Nanobody variants against the nucleoid-associated protein COB76_02835

The target was the bacterial nucleoid-associated protein COB76_02835.

Target sequence: MDMAKMMQQAKVMQDKMQAMQAELANVEVTGQSGGGMVSVTMTCKGDMKNVTIAPEVMDPTDPDMVGDLVVAACNDAKSKADETLSERTKEMMSSMGLPSDIQLPM

Starting nanobody, numbered sequentially along the chain: QVQLVESGGGLVQAGGSLRLSCTASGRTSGLVAMAWFRQAPGKERDRVSAIRLARGKTWYHDSVKGRFTISRDNAKNTVYLQMNSLKPEDTAVYYCAATDGISLEYESDYDYWGQGTQVTVSS

Backbone model:
Amino acid sequence: MDMAKMMQQAKVMQDKMQAMQAELANVEVTGQSGGGMVSVTMTCKGDMKNVTIAPEVMDPTDPDMVGDLVVAACNDAKSKADETLSERTKEMMSSMGLPSDIQLPM
Amino acid sequence: QVQLVESGGGLVQAGGSLRLSCTASGRTSGLVAMAWFRQAPGKERDRVSAIRLARGKTWYHDSVKGRFTISRDNAKNTVYLQMNSLKPEDTAVYYCAATDGISLEYESDYDYWGQGTQVTVSS
């Protein structure tokens, strides 16, 4: 493989990563906690889109409950976003003939 | 879905200390709380302590307040029970439990259980 081809392949990879990053800004995931009583929707870039909270978690004798459940739902959503990023990265690497287990900074 | 593995049990003299660990694996991101239960021979399984994982709010059975401390390390998906000033009455099988629900008081509130670890306190 000559130097010019290697540089072209690096540019193709950079372009594909930029396109994937732009697409992820529009991909939404939903995290849940409390058996679904709290639900959080965010993009795979981390932009929060919606929070739903069932009245049952609004307990005046345990005012920390709603906050704890929102944190848990956000972390669940983030975990799903990270999985989506990992899957999309592996698909991109496979489409370029690269090992799918290479970990890239994203 | 979620697997729980306890460790740290054993035999200790009264007044001694033990630290139990419980590590969760599998789909842990939706868990709301973890707890320690214990069951002495011929007795029901009772909640010893519970912790809400997000911000660490804790609950203790009155018989262990001031002696036991529950804590968590979310990066390791691990909950600990530090047991100090142990008494023969603390002898039991200790179980780790976990739930994604909002009720934390009773055995039936928890969906996932470890196999248990024996704690024996000799006089």

Nothing here was measured in an experiment: the structures and the binding outcomes are all computed predictions.

1. The first variant changed Gly30 to Ser in the nanobody's CDR1, and predicted binding stayed about the same. The glycine had only grazed the target's Gln32 and Asp76, and the serine did likewise. Its hydroxyl could in principle have paired with either side chain, but no hydrogen bond appeared, which suggested a position too peripheral for a small addition to matter. The starting design remained the running best.

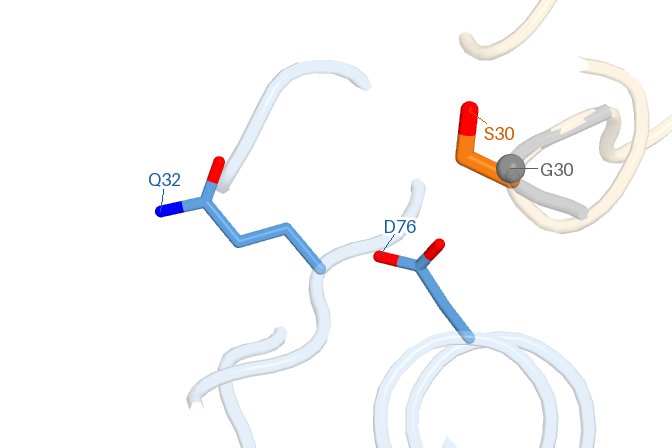
Gly30 to Ser near the target's Gln32 and Asp76, with the old side chain in gray, the new one in orange and target residues in blue. The close-ups each come from a single predicted structure, whose polar contacts are dashed; the discussion ignores those that don't recur across predictions.

2. Mutating Ile102 to Asp in CDR3 was computed to be roughly neutral. The isoleucine had rested against a hydrophobic patch formed by the target's Met37, Met65 and Leu69, whereas the aspartate only brushed those residues, along with Gly34 and Val57. Elsewhere, the binder's Ser29 gave up its hydrogen bond to the target's Asp76 and settled against Asn75, and the binder's Arg55 picked up contact with the target's Asp64. A carboxylate is normally a poor match for a greasy surface, so the lack of a penalty hinted that this packing contributed little, or that the other shifts offset its loss. The mutation was not kept.

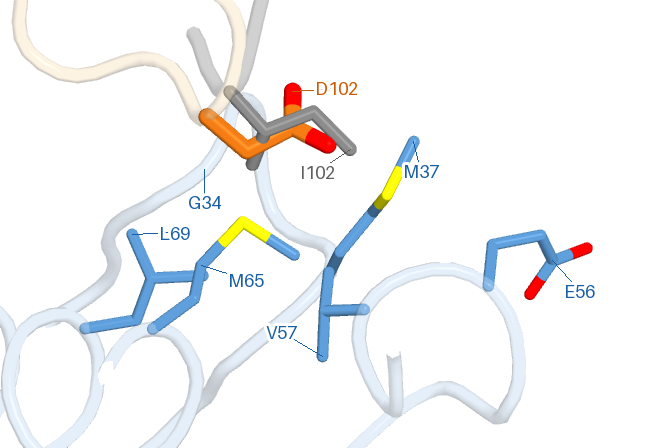
Ile102 to Asp, shown with the target's Gly34, Met37, Val57, Met65 and Leu69.

3. Asp100 to Lys, also in CDR3, left predicted binding essentially unchanged. The aspartate had made backbone-to-backbone hydrogen bonds with Gly34 and Gly35 in a target loop, and the lysine retained the link to Gly34. Main-chain bonds need no particular side chain, which probably explained why even a charge reversal was tolerated. The running best stayed as it was.

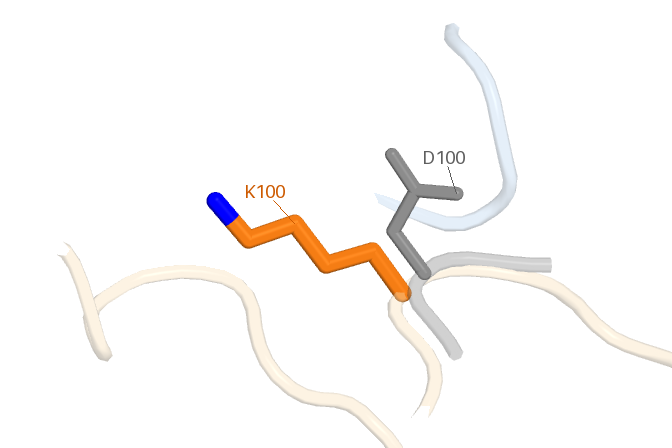
Ala-free close-up of Asp100 to Lys, with no target residue near enough to be drawn.

4. With Ala54 to Leu in CDR2, the nanobody was expected to be a weaker binder. The leucine lay against the same target helix residues as the alanine, Asp68 and Val71, but its neighbor on the binder, Arg55, lost its packing against the target's Gly67 and Asp68. Farther off, the binder's Ser29 moved its hydrogen bond from the target's Asp76 to the backbone of Asn75, and the binder's Arg27 met the target's Lys80. One reading was that the methyl group already filled the available room and a larger side chain disturbed the seating of the loop. Ala54 was retained.

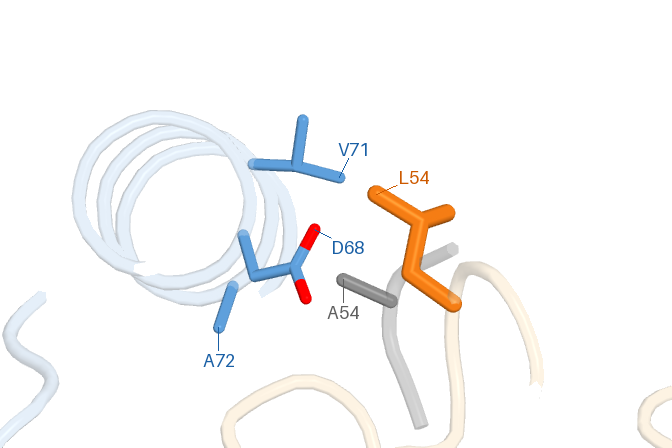
Ala54 to Leu beside the target's Asp68, Val71 and Ala72.

5. Arg52 to Trp, in CDR2, was predicted to diminish binding severely. The arginine had formed salt bridges with the target's Asp62 and Asp68 while lying against Met65 and Asp68. With tryptophan, the complex could not be modelled reliably, so there were no new contacts to interpret. An indole offers plenty of surface but no positive charge, and the lost pairing with the aspartates was a likely cause. The variant was dropped.

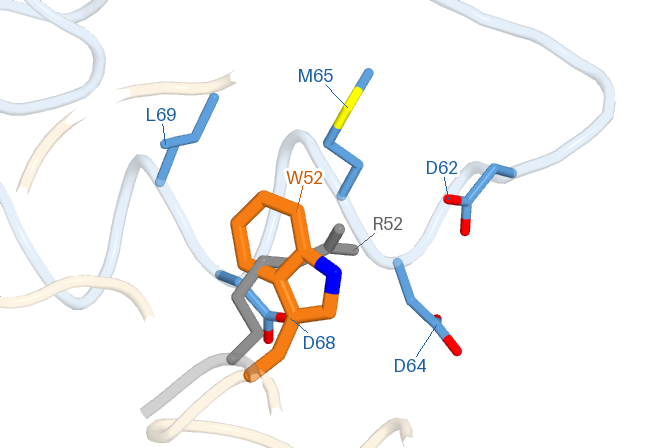
Arg52 to Trp among the target's Asp62, Asp64, Met65, Asp68 and Leu69.

6. Changing Arg52 to Asn gave a large predicted loss. Again, no trustworthy binding arrangement emerged. Asparagine can donate hydrogen bonds, but it is neutral and too short to bridge the target's Asp62 and Asp68 as the arginine had. Since a small polar residue fared as poorly as a large aromatic one, bulk alone seemed an unlikely explanation. The starting design was still the running best.

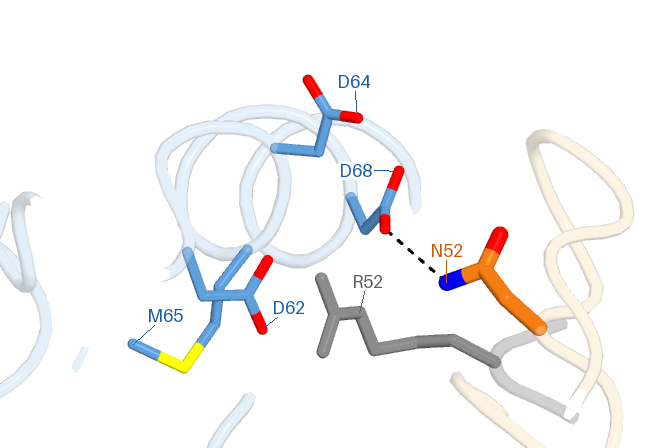
Arg52 to Asn, with the target's Asp62, Asp64, Met65 and Asp68.

7. The variant carrying Arg55 to Ser in CDR2 was predicted to bind more tightly. The arginine had made a salt bridge with the target's Asp68, a hydrogen bond to the backbone of Asp64, and contacts with Gly67 and Asp68. The serine sat against Asp64 and hydrogen-bonded to Asp68 through both its side chain and its backbone. Meanwhile, the binder's Ser29 switched from the target's Asp76 to the backbone of Asn75, its Asp100 lost the bond to the target's Gly35, and its Ile102 left the target's Met37. Because the binder's Arg52 already paired with Asp68, a compact hydrogen-bond donor may have served that carboxylate better than another long, flexible cation. This variant became the running best.

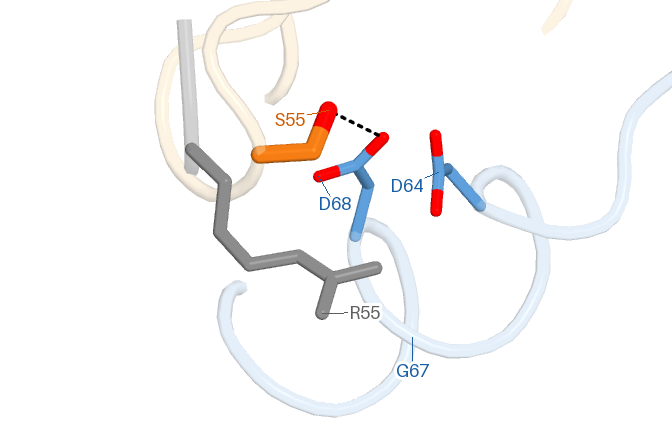
Arg55 to Ser next to the target's Asp64, Gly67 and Asp68.

8. On the Ser55 background, Ile102 to Ala made no appreciable difference to predicted binding. The isoleucine had touched the target's Met65 and Leu69, and the alanine reached only Leu69. Together with the aspartate result, this suggested that a large hydrophobic side chain was dispensable here, however well it appeared to match the patch. Ile102 stayed in the running best.

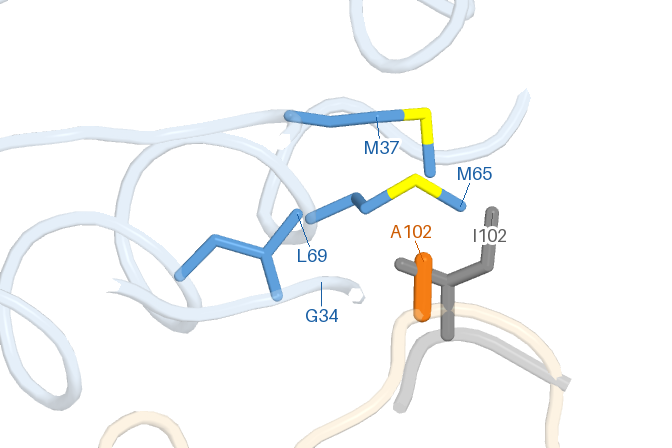
Ile102 to Ala, facing the target's Gly34, Met37, Met65 and Leu69.

9. Arg52 to Tyr was computed to be strongly unfavorable. The prediction did not settle on a credible complex. Tyrosine has length and a hydroxyl that can donate to a carboxylate, but it cannot reproduce the arginine's salt bridges to the target's Asp62 and Asp68. That again pointed to charge, delivered at the right distance, as the likely requirement. The running best was unchanged.

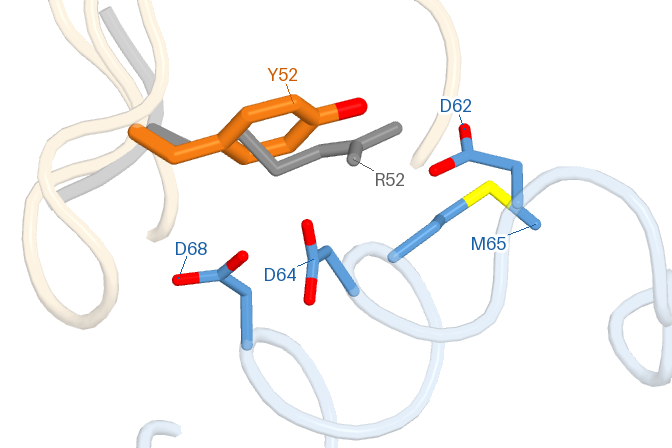
Ar52's replacement by Tyr, shown with the target's Asp62, Asp64, Met65 and Asp68.

10. Ala54 to Asn came out as a predicted loss. The asparagine kept the alanine's contacts with the target's Asp68 and Val71 and added a hydrogen bond to Asp68, while the binder's Ile102 regained the target's Met37. These contacts did not explain the decline. Since leucine had also been unfavorable, the simplest inference was that this spot preferred a very small side chain, regardless of polarity. The mutation was discarded.

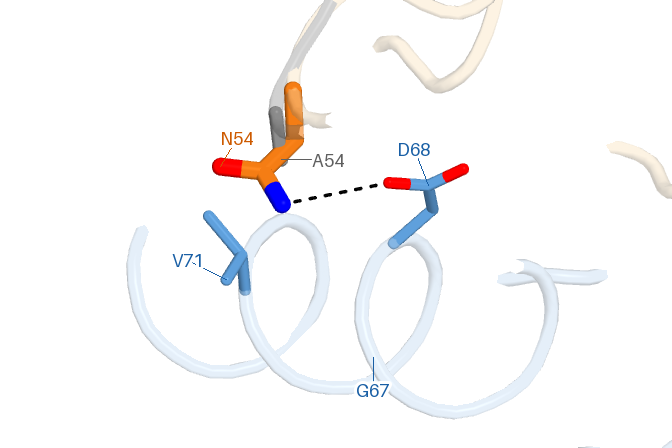
Ala54 to Asn beside the target's Gly67, Asp68 and Val71.

11. After Lys57 to Asn in CDR2, the nanobody was predicted to bind more weakly. The lysine had formed a salt bridge with Asp62 in a target loop, and the shorter, neutral asparagine hydrogen-bonded to the target's Asp64 instead. On such an acidic stretch, that bond was apparently a poor exchange for a charge pair. Lys57 was kept.

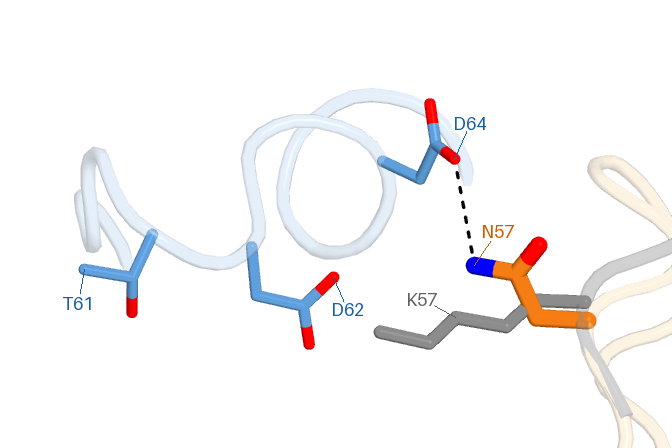
Lys57 to Asn near the target's Thr61, Asp62 and Asp64.

12. This variant combined Arg52 to Gly with Ile102 to Val, and it was expected to be a much weaker binder. The glycine made only glancing contact with the target's Asp68, so the arginine's salt bridges and its packing against Met65 were gone. The valine held on to the target's Leu69 and traded Met65 for Gly34 and Val57. New contacts from the binder's Val32 and Ala54 to the target's Asp68, and from the binder's Lys57 to the target's Asp64, did not make up the difference. The mutations were not tested separately, although earlier results at both positions made the missing arginine the likelier cause. Neither was carried forward.

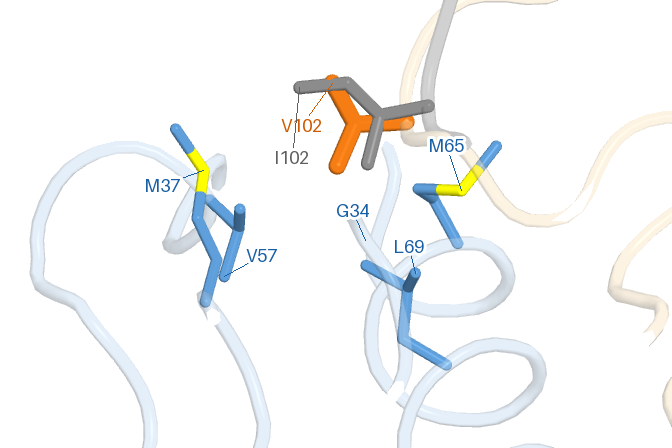
The Ile102 to Val mutation, with the target's Gly34, Met37, Val57, Met65 and Leu69.

13. Arg52 to Trp, this time in the design containing Ser55, produced a steep predicted loss. As before, the tryptophan variant had no dependable bound structure. The serine's hydrogen bonds to the target's Asp68 were evidently no substitute for the arginine's salt bridges to Asp62 and Asp68. The running best kept Arg52.

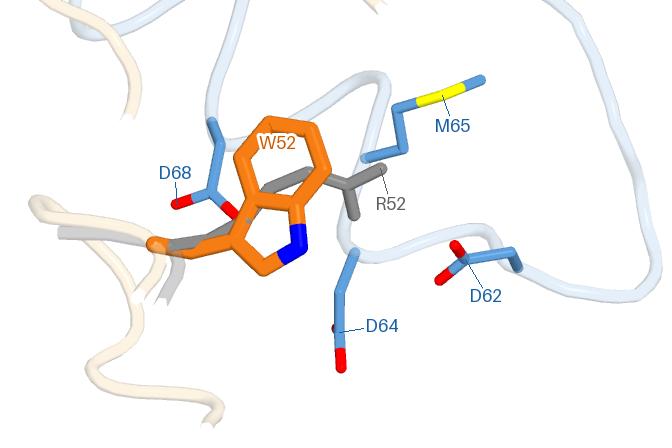
Arg52 to Trp, drawn with the target's Asp62, Asp64, Met65 and Asp68.

14. In CDR1, Val32 to Glu was predicted to diminish binding sharply. The valine had made a hydrophobic contact with the target's Leu69, and the glutamate variant could not be placed on the target with any confidence. A plausible explanation was that the mutation pushed a negative charge against a nonpolar side chain, close to the target's already negative Asp68. Val32 was retained.

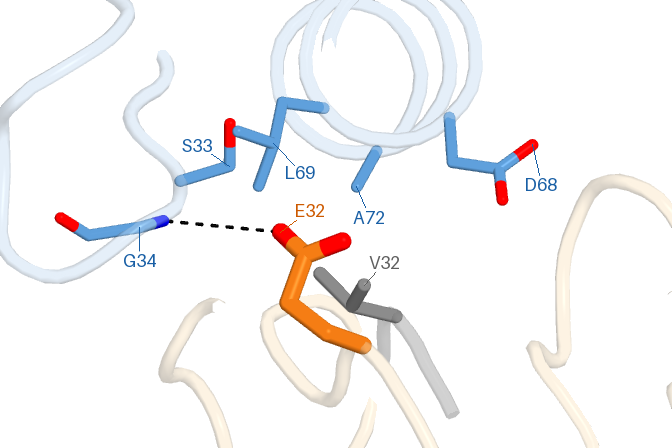
Val32 to Glu, surrounded by the target's Ser33, Gly34, Asp68, Leu69 and Ala72.

15. Ser29 to Ala in CDR1 and Asp100 to Thr in CDR3 were made together, and the pair was predicted to boost binding. The alanine stayed against the target's Asn75 but lacked the serine's hydrogen bond to that residue's backbone. The threonine preserved the main-chain bond to the target's Gly34, and the binder's Ile102 shifted from the target's Met65 toward Gly34 and Met37. The contacts offered no clear reason for the gain. Removing a negative charge near an acidic target might have helped, but lysine at position 100 had brought no benefit, and neither mutation could be credited alone. Both entered the running best.

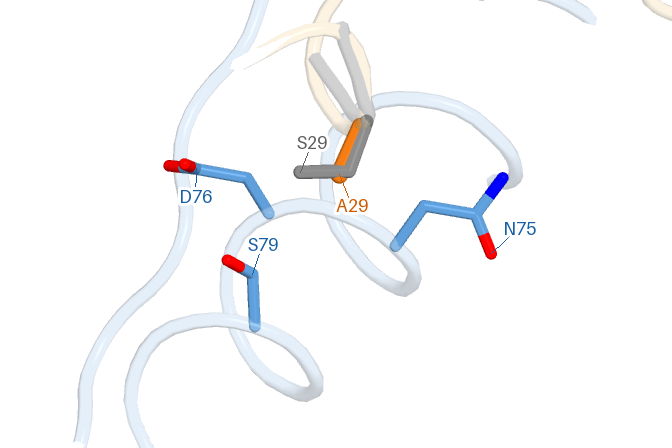
The Ser29 to Ala mutation, with the target's Asn75, Asp76 and Ser79.

16. Ala29 to Val was computed to be unfavorable. The valine touched the target's Asn75 just as the alanine had, while the binder's Ile102 regained the target's Met65 and lost Gly34. Those small shifts did not account for the result, though a branched side chain may have fitted less comfortably against the helix than alanine or serine. The running best kept Ala29.

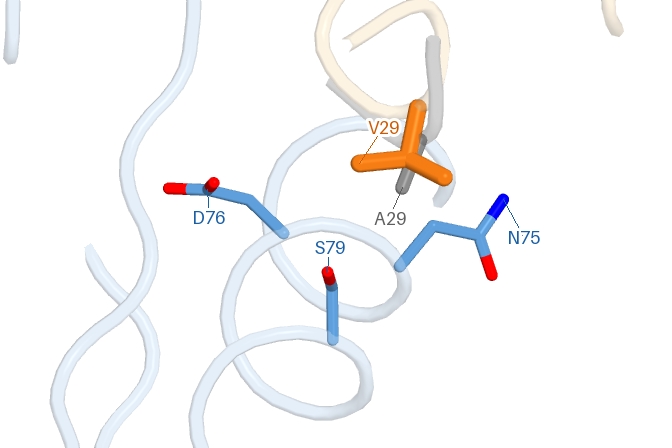
Ala29 to Val beside the target's Asn75, Asp76 and Ser79.

The best design overall came from variant 15 and carried Ser29 to Ala, Arg55 to Ser and Asp100 to Thr. It was expected to be a much stronger binder than the starting nanobody, although its modelled interface was only moderately certain.

Final sequence: QVQLVESGGGLVQAGGSLRLSCTASGRTAGLVAMAWFRQAPGKERDRVSAIRLASGKTWYHDSVKGRFTISRDNAKNTVYLQMNSLKPEDTAVYYCAATTGISLEYESDYDYWGQGTQVTVSS

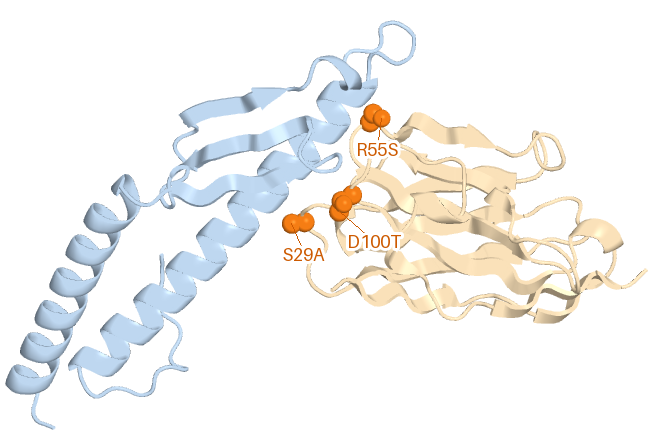
The whole final complex, with the target in pale blue, the binder in pale orange and the side chains that differ from the start as orange spheres.

Taken together, the predictions favored a binder whose CDR2 complemented the target's acidic Asp62, Asp64 and Asp68. That meant arginine at binder position 52 to bridge Asp62 and Asp68, lysine at 57 to pair with Asp62, and a small hydrogen-bonding serine at 55 against Asp64 and Asp68. They also favored alanine at 54 beside the target's Val71, nonpolar valine at 32 against Leu69, and a small residue at 29 against Asn75.

Binder positions 30, 100 and 102 looked more forgiving, with position 100 holding the target's Gly34 through its backbone. The binder's Arg27 paired with the target's Glu83 in the final model, but its contribution was never tested. The changes the predictions argued against were removing the positive charge at 52 or 57, placing an acid at 32, and going bulkier at 54 or 29, even when the larger side chain added a hydrogen bond.